Biochemist: How does a binder grip a helical surface where glutamates, arginines and histidines are interspersed with greasy side chains? The target is the bacterial ribosome-associated translation inhibitor RaiA: MKLTITSRHFKAGEELESLVREALEHVRSFHDGVIGADVVLERANNACSAEFVLKLNGKTLVAKETAEDFFKAIHGAREALVRQIRKLKTKEQRWER

The starting nanobody is: QVQLVESGGGLVQAGGSLRLSCAASRRTSGISAMAWFRQAPGKEREFVAKILWKAGSTTYGDSVKGRFTISRDKGKNTVYLQMDSLKPEDTAVYYCAATEMLSGSTSPSAFDYWGQGTQVTVSS

Structure prediction before any mutation:
Amino acid sequence: MKLTITSRHFKAGEELESLVREALEHVRSFHDGVIGADVVLERANNACSAEFVLKLNGKTLVAKETAEDFFKAIHGAREALVRQIRKLKTKEQRWER
Amino acid sequence: QVQLVESGGGLVQAGGSLRLSCAASRRTSGISAMAWFRQAPGKEREFVAKILWKAGSTTYGDSVKGRFTISRDKGKNTVYLQMDSLKPEDTAVYYCAATEMLSGSTSPSAFDYWGQGTQVTVSS
């Protein structure tokens, strides 16, 4: 899986980047068509945001979450992507009929 | 609910090795991290090692770096702690822990599930 992580207004350490990989491997376990992701981590004021742009076969899914820390933001984005993947898989099953 | 069961503890002489195992009783698909902690008599519970369940990234406490190795077998829902070059100060009850939340914390409060512990005793 191809992964790009961009950090804005702070320097992400190895631990935070490892958590992004963990979140994406979790998301990937729900759809074998995931080919990559672009992730933007941004700190502004008292908030942290994580935006995941997930690349699938000819499709793109986006989740952006803002929280008090990056771990909560990444966790929220992960859960939003899983919900979108489940919705997408329901549509794919209908198309195959 | 995830139930964790540790095994592999025992008595070993200084310089020796032990391998601890921690088996999860149910599917670990929701688990983000598993960890080992230890508690010696009269001391607070100390972080030993953590592994991110899917990515496999590891974090170690300073007192065990270079001597201990955490690993996992996803197929067996099991995490391991290989303890080499053991010292008397490694004597403690070792606990397996797990969490479903993404967290950078190594505090015991960051972990949701705990085993009952296994005793490791390192003699001089």
């Amino acid at each position: 899986m191809k992964l790009t992580i961009t950090s804005r207004h702070f320097k992400a350490g190895e631990e935070l980047e490892s958590l992004v990989r963990e979140a994406l491997e979790h998301v990937r376990s729900f759809h074998d068509g995931v080919i990559g992701a672009d992730v933007v981590l941004e700190r502004a004021n008292n908030a942290c945001s994580a935006e995941f742009v997930l690349k699938l076969n000819g499709k793109t899914l986006v989740a952006k979450e803002t929280a008090e820390d990056f771990f909560k933001a990444i966790h929220g984005a992960r859960e939003a992507l899983v919900r979108q993947i489940r919705k997408l898989k329901t549509k794919e099953q209908r198309w195959e009929r | 609910q995830v139930q964790l069961v540790e095994s592999g503890g025992g008595l070993v002489q200084a310089g020796g090795s032990l391998r601890l195992s921690c088996a999860a009783s149910r599917r670990t698909s929701g688990i983000s991290a598993m960890a080992w902690f230890r508690q010696a008599p009269g001391k607070e519970r100390e972080f030993v090692a953590k592994i991110l369940w899917k990515a496999g990234s590891t974090t170690y406490g300073d007192s065990v770096k270079g001597r201990f190795t955490i690993s996992r077998d996803k197929g067996k829902n099991t995490v391991y702690l290989q303890m080499d070059s053991l010292k008397p100060e490694d004597t403690a009850v070792y606990y397996c822990a797990a969490t479903e939340m993404l967290s950078g914390s190594t505090s015991p409060s960051a972990f949701d599930y705990w085993g009952q512990g296994t005793q490791v005793t390192v003699s001089s």

Structural biologist: It has to cover nonpolar surface without stranding polar groups away from water. Every structure and change in binding here is computed, not measured. Numbering runs sequentially along each chain, without antibody conventions. Mutations are in the binder, and the residues they contact are the target's. Each variant is compared with its parent, the best design so far.

Biochemist: In CDR3, L102 rests against L19, E22, A23, I74 and H75. Does L102F loosen the hold?

Structural biologist: Yes, the predicted hold is reduced, so the parent stays. No reliable pose emerges, leaving the cause unclear.

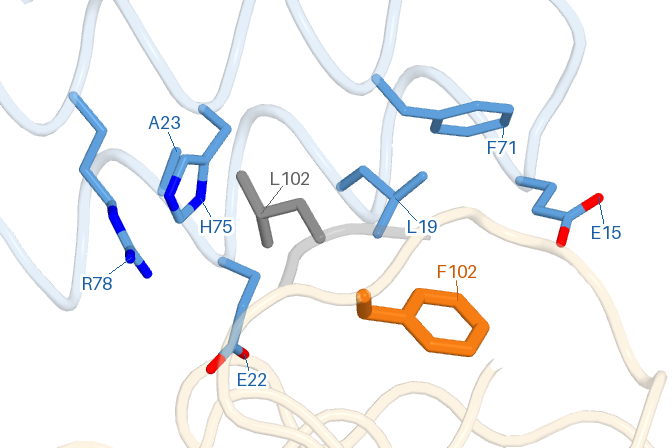
L102F overlaid on the parent's pose near L19, A23 and H75, with the old side chain gray, the new one orange and target residues blue. In every panel, a dashed line is a polar contact in that particular model; only those that persist from model to model count as bonds in the text.

Biochemist: K54 in CDR2 lies along E22, E25 and H26, its backbone hydrogen-bonded to E22. Is K54F a good idea?

Structural biologist: Good idea: predicted affinity rises, making this the parent. F54 keeps those contacts and adds the target's S29. A flat ring probably covers this stretch of helix better than a flexible lysine. The gain comes despite losing the binder's K50 salt bridge to E15, S57 hydrogen bond to S18 and L102 contact with L19.

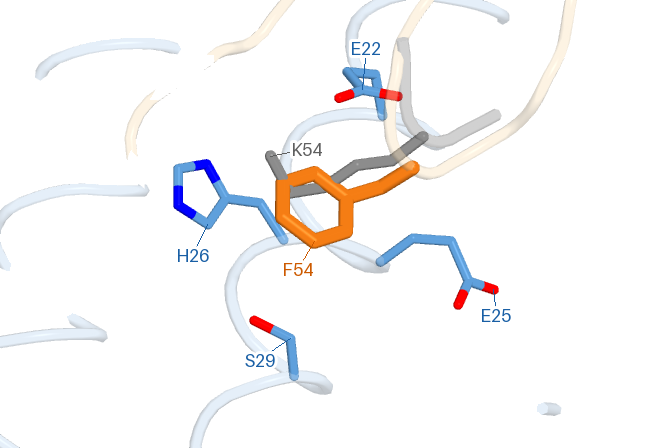
K54F beside target residues E22, E25, H26 and S29.

Biochemist: L102 now touches E22, A23, I74, H75 and R78, while G104 grazes E15, L19 and F71. Can I order L102F with G104I without losing binding?

Structural biologist: Yes, predicted binding improves, and both carry forward. F102 gains L19 and F71 while leaving R78, and I104 settles against E15 and F71. More nonpolar burial may outweigh the hydrogen bonds to R78 lost by binder residues S32 and E100. L102F alone hurt the starting design, so context seems to matter, and neither mutation gets sole credit.

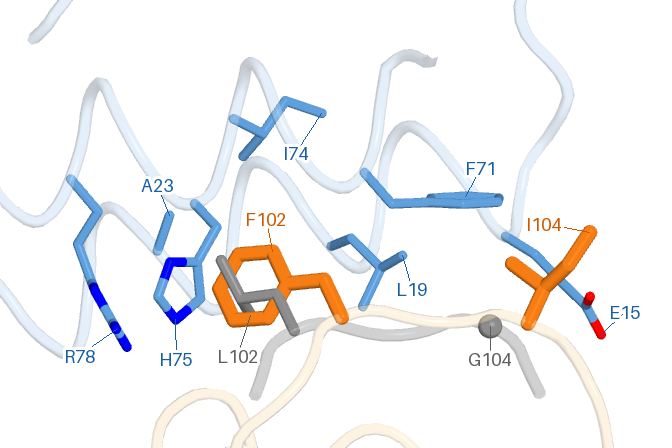
L102F and G104I with E15, L19, F71, I74 and H75.

Biochemist: S57 in CDR2 only brushes S18. Is S57I a stronger binder than the parent?

Structural biologist: Yes, it is predicted to be stronger and becomes the parent. I57 lies against S18 and R21. With the serine's hydrogen bond already gone, isoleucine probably adds coverage at little cost, and arginine's carbon stem can suit a greasy neighbor.

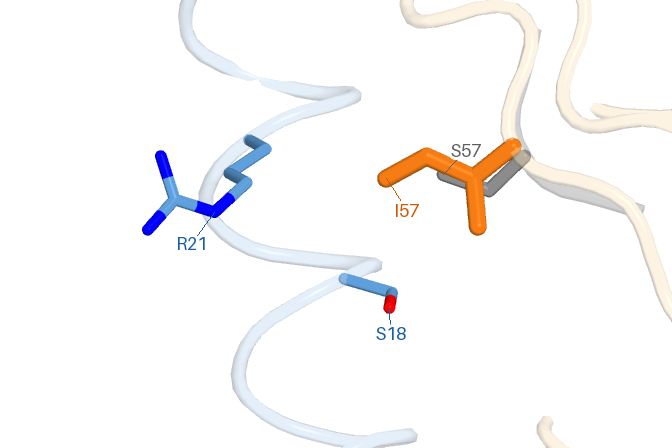
S57I beside S18 and R21.

Biochemist: My budget only covers improvements. A55 sits against R21 and E22, with a backbone hydrogen bond to E22. Does A55S qualify?

Structural biologist: It doesn't; computed binding falls sharply. S55 adds a hydrogen bond to E22 and trades R21 for E25. The binder's I104 gains L19, but its L52 loses L19 and its S29 loses a backbone bond to H26. The extra hydrogen bond may not repay the disturbed fit.

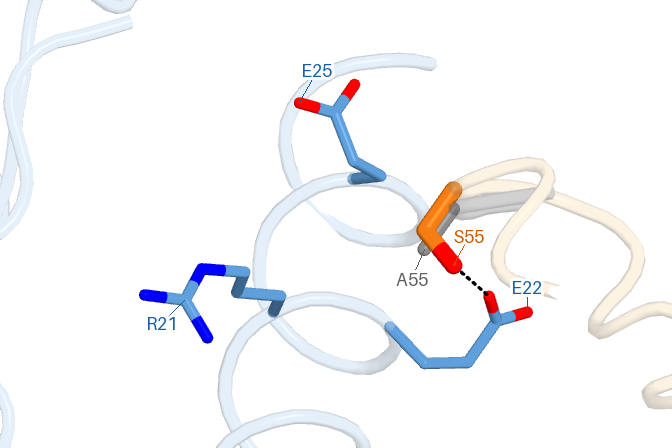
A55S with R21, E22 and E25.

Biochemist: F54 spans E22, E25, H26 and the target's S29, while A55 meets R21 and E22. Does F54Y with A55L weaken the hold?

Structural biologist: Yes, greatly, in the prediction. Y54 loses the target's S29 and L55 adds E25, while the binder's I57 leaves S18 and R21. New contacts with H75 and R78 evidently don't compensate. Added bulk may displace CDR2, though either mutation could be responsible.

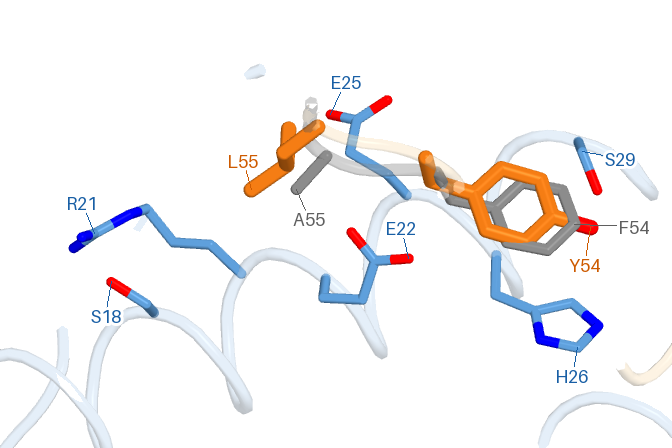
F54Y and A55L with target residues R21, E22, E25, H26 and S29.

Biochemist: W53 bonds to E22 through its backbone, and I104 touches E15 and F71. W53S with I104W: good idea or bad?

Structural biologist: Bad idea; predicted binding drops steeply, with no dependable pose. Removing one large ring could unsettle CDR2, and adding another could crowd F71, but the two can't be separated.

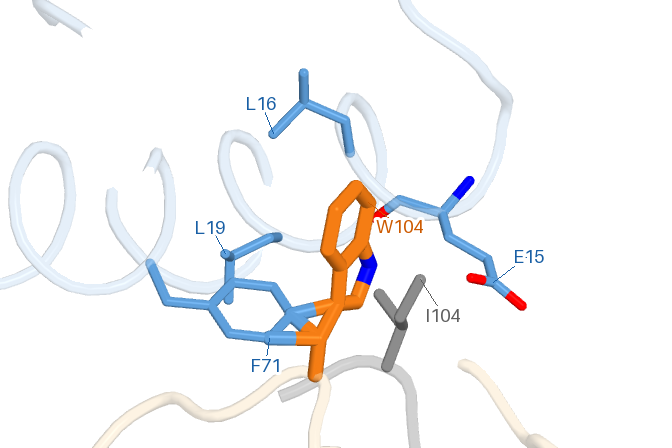
I104W near E15, L16, L19 and F71.

Biochemist: G56 skims E22, and I104 still meets E15 and F71. Is G56S with I104D safe to order?

Structural biologist: No, binding is expected to fall a long way, and the pose is uncertain. Aspartate would put a negative charge beside E15 and a nonpolar ring, although losing glycine's flexibility might also hurt.

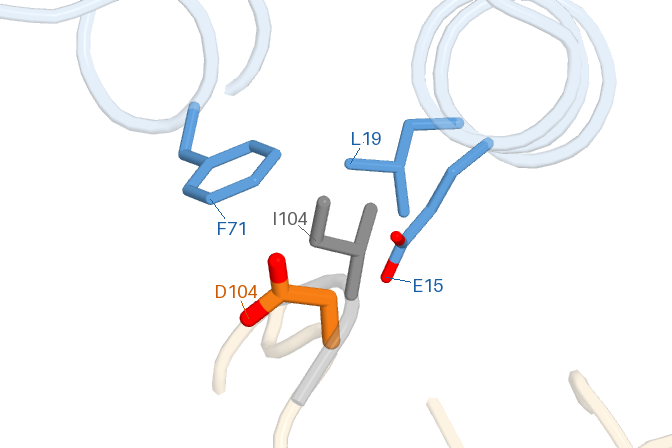
I104D near E15, L19 and F71.

Biochemist: Is F54G stronger than the parent? It changes the residue covering E22, E25, H26 and the target's S29.

Structural biologist: No, it is predicted to be far weaker, without a trustworthy pose. Glycine could still offer a backbone hydrogen bond, so the ring's packing probably matters, perhaps along with a less floppy loop.

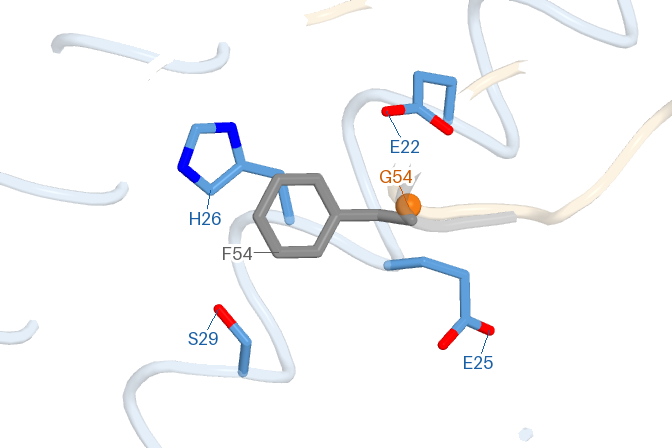
F54G overlaid on the parent's pose beside target residues E22, E25, H26 and S29.

Biochemist: S32 in CDR1 hardly reaches E22, and T106 in CDR3 has no lasting contact. Does S32T with T106V earn a place in my budget?

Structural biologist: It does; predicted binding goes up, and both join the parent. T32 only grazes E22 and R78, V106 makes no stable contact, and the binder's I104 gains L19. The effect may be indirect, and the contacts don't say which mutation helps.

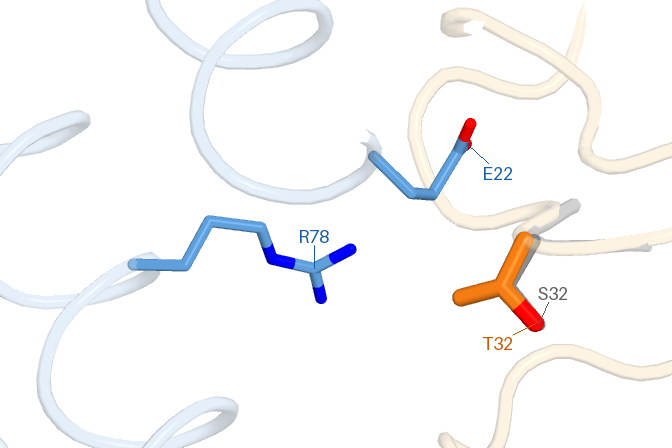
S32T near E22 and R78.

Biochemist: F54 keeps its contacts from E22 to the target's S29, and I104 now touches E15, L19 and F71. Does F54L with I104N reduce the hold?

Structural biologist: Yes, the modelled hold is much reduced, and no clear pose remains. Losing the ring and putting an amide beside nonpolar residues could each contribute.

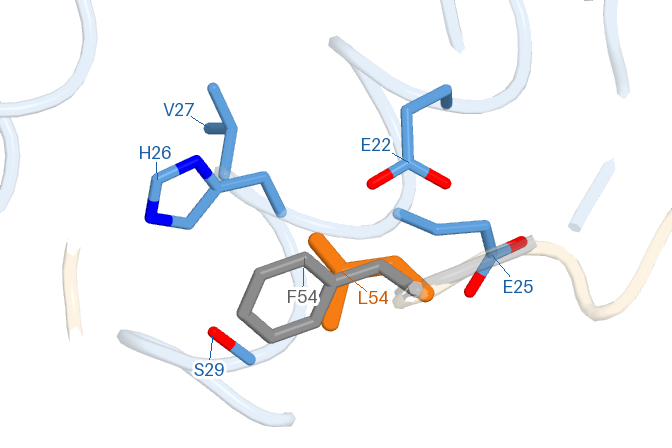
F54L overlaid on the parent's pose near target residues E22, E25, H26 and S29.

Biochemist: G56 skims E22, while F102 now contacts L19, E22, A23, F71, I74, H75 and R78. Is G56F with F102L a good idea?

Structural biologist: Bad idea; predicted binding drops. F56 finds no steady partner, and L102 keeps only I74 and H75. Leucine seems not to bridge the two helices in this setting, though G56F may share the blame.

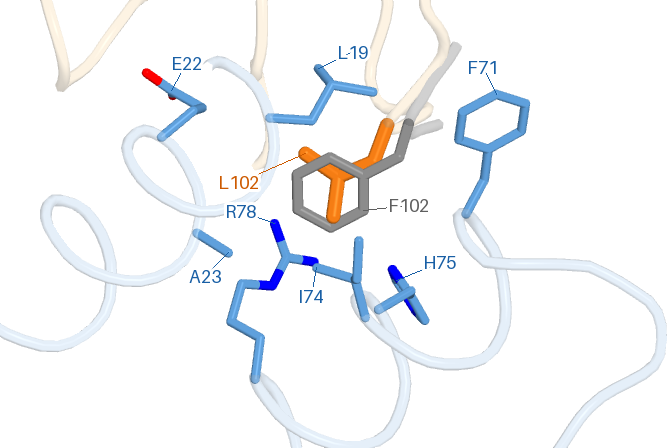
F102L among L19, A23, F71, I74 and H75.

Biochemist: The binder's S29, in CDR1, makes a backbone hydrogen bond to H26. Can I order S29D without sacrificing binding?

Structural biologist: Yes, predicted binding holds steady, and the parent stays. D29 keeps that bond, which plausibly depends little on the side chain.

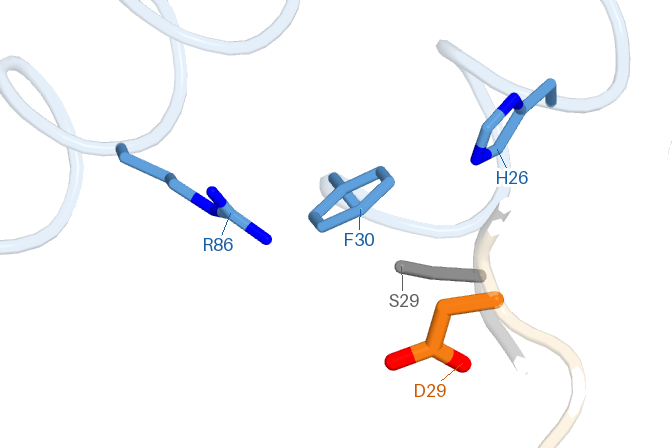
Binder mutation S29D near H26, F30 and R86.

Biochemist: S109 in CDR3 has no persistent contact. Is S109E stronger than the parent?

Structural biologist: No, it is computed to be equivalent and isn't kept. E109 makes no steady contact either, so its charge probably stays in water.

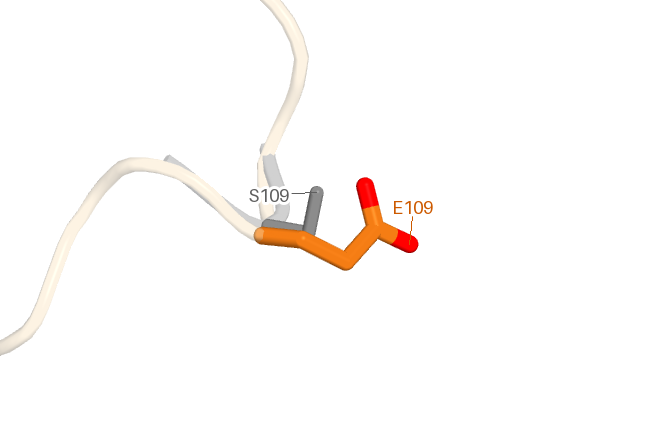
S109E, with no target residue close enough to draw.

Biochemist: F102 sits between L19, E22 and A23 on one side and F71, I74, H75 and R78 on the other. Does F102G qualify as an improvement?

Structural biologist: It doesn't; predicted binding plunges. G102 barely reaches L19 and F71. The binder's L52 also loses L19, although its M101 gains H75. This single mutation suggests that the ring anchors the interface by filling the space between helices.

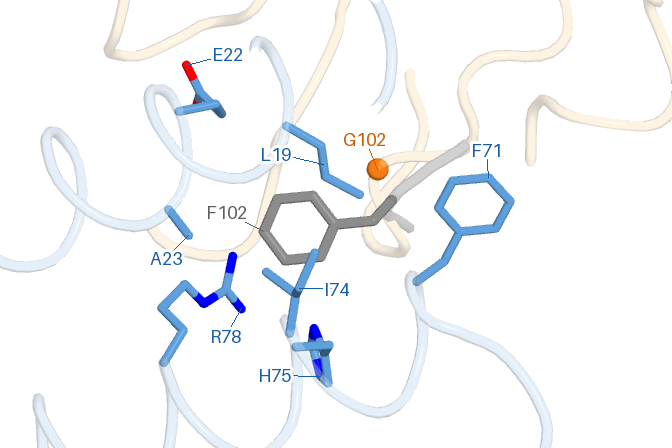
F102G among L19, A23, F71, I74 and H75.

Biochemist: With F54 lying across E22, E25, H26 and the target's S29, and F102 bridging the helices, does F54L with F102L loosen the grip?

Structural biologist: Yes, the predicted grip is far weaker. L54 loses the target's S29, and L102 retains only H75. The binder's W53 and A55 also lose interactions with E22. Being hydrophobic seems insufficient without the reach and flatness of at least one of these rings.

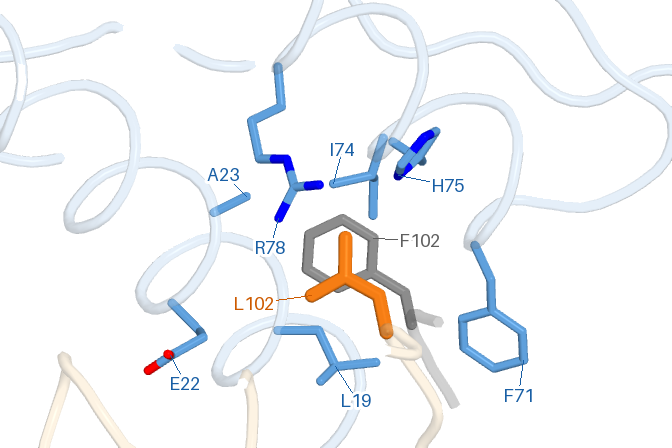
F102L among L19, F71, I74, H75 and R78.

Biochemist: T28 in CDR1 has no stable contact with the target. T28I: good idea or bad?

Structural biologist: Good idea; predicted affinity rises, and it is kept. I28 makes no lasting contact either, and the binder's I104 loses L19, so the contacts don't explain the gain.

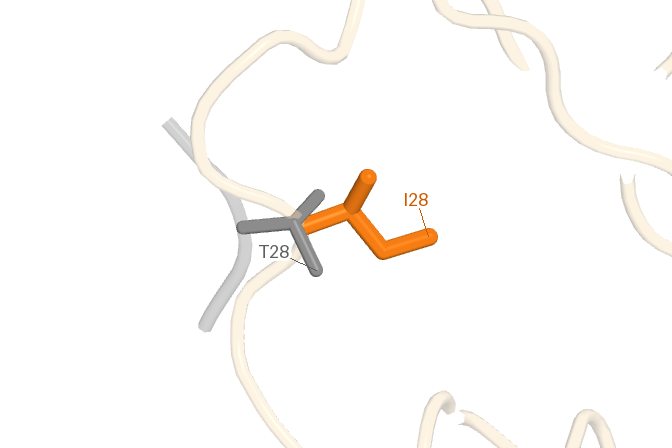
T28I, with no target residue close enough to draw.

Biochemist: Which design is best overall?

Structural biologist: That one, carrying T28I, S32T, K54F, S57I, L102F, G104I and T106V. It has a confidently modelled interface and is predicted to bind far better than the start: QVQLVESGGGLVQAGGSLRLSCAASRRISGITAMAWFRQAPGKEREFVAKILWFAGITTYGDSVKGRFTISRDKGKNTVYLQMDSLKPEDTAVYYCAATEMFSISVSPSAFDYWGQGTQVTVSS

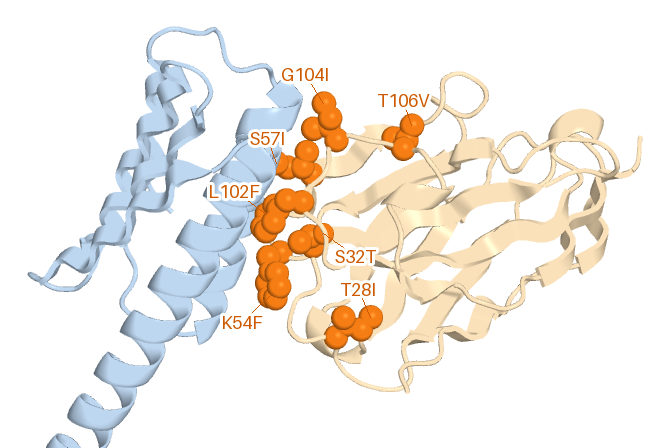
The final complex, with the target pale blue, the binder pale orange and side chains that differ from the start as orange spheres.

Biochemist: What does this target want from a binder?

Structural biologist: The predictions favor two aromatic anchors: F102 between the helices, against L19, A23, F71, I74, H75 and R78, and F54 along E22, E25, H26 and the target's S29. Aliphatic side chains flank them, with L52 on S18, L19 and E22, I57 on S18 and R21, and I104 on E15 and F71. The backbone of binder residues 53 to 55 hydrogen-bonds to E22, and that of residue 29 to H26.

They disfavor stripping either ring or replacing the small A55 with serine. Leucine at either anchor, tyrosine at 54, bulk at 55 or 56, and polar or oversized residues at 104 also look risky, though that evidence comes from paired mutations. Despite the site's many charges, the predictions lean toward close nonpolar packing backed by main-chain hydrogen bonds.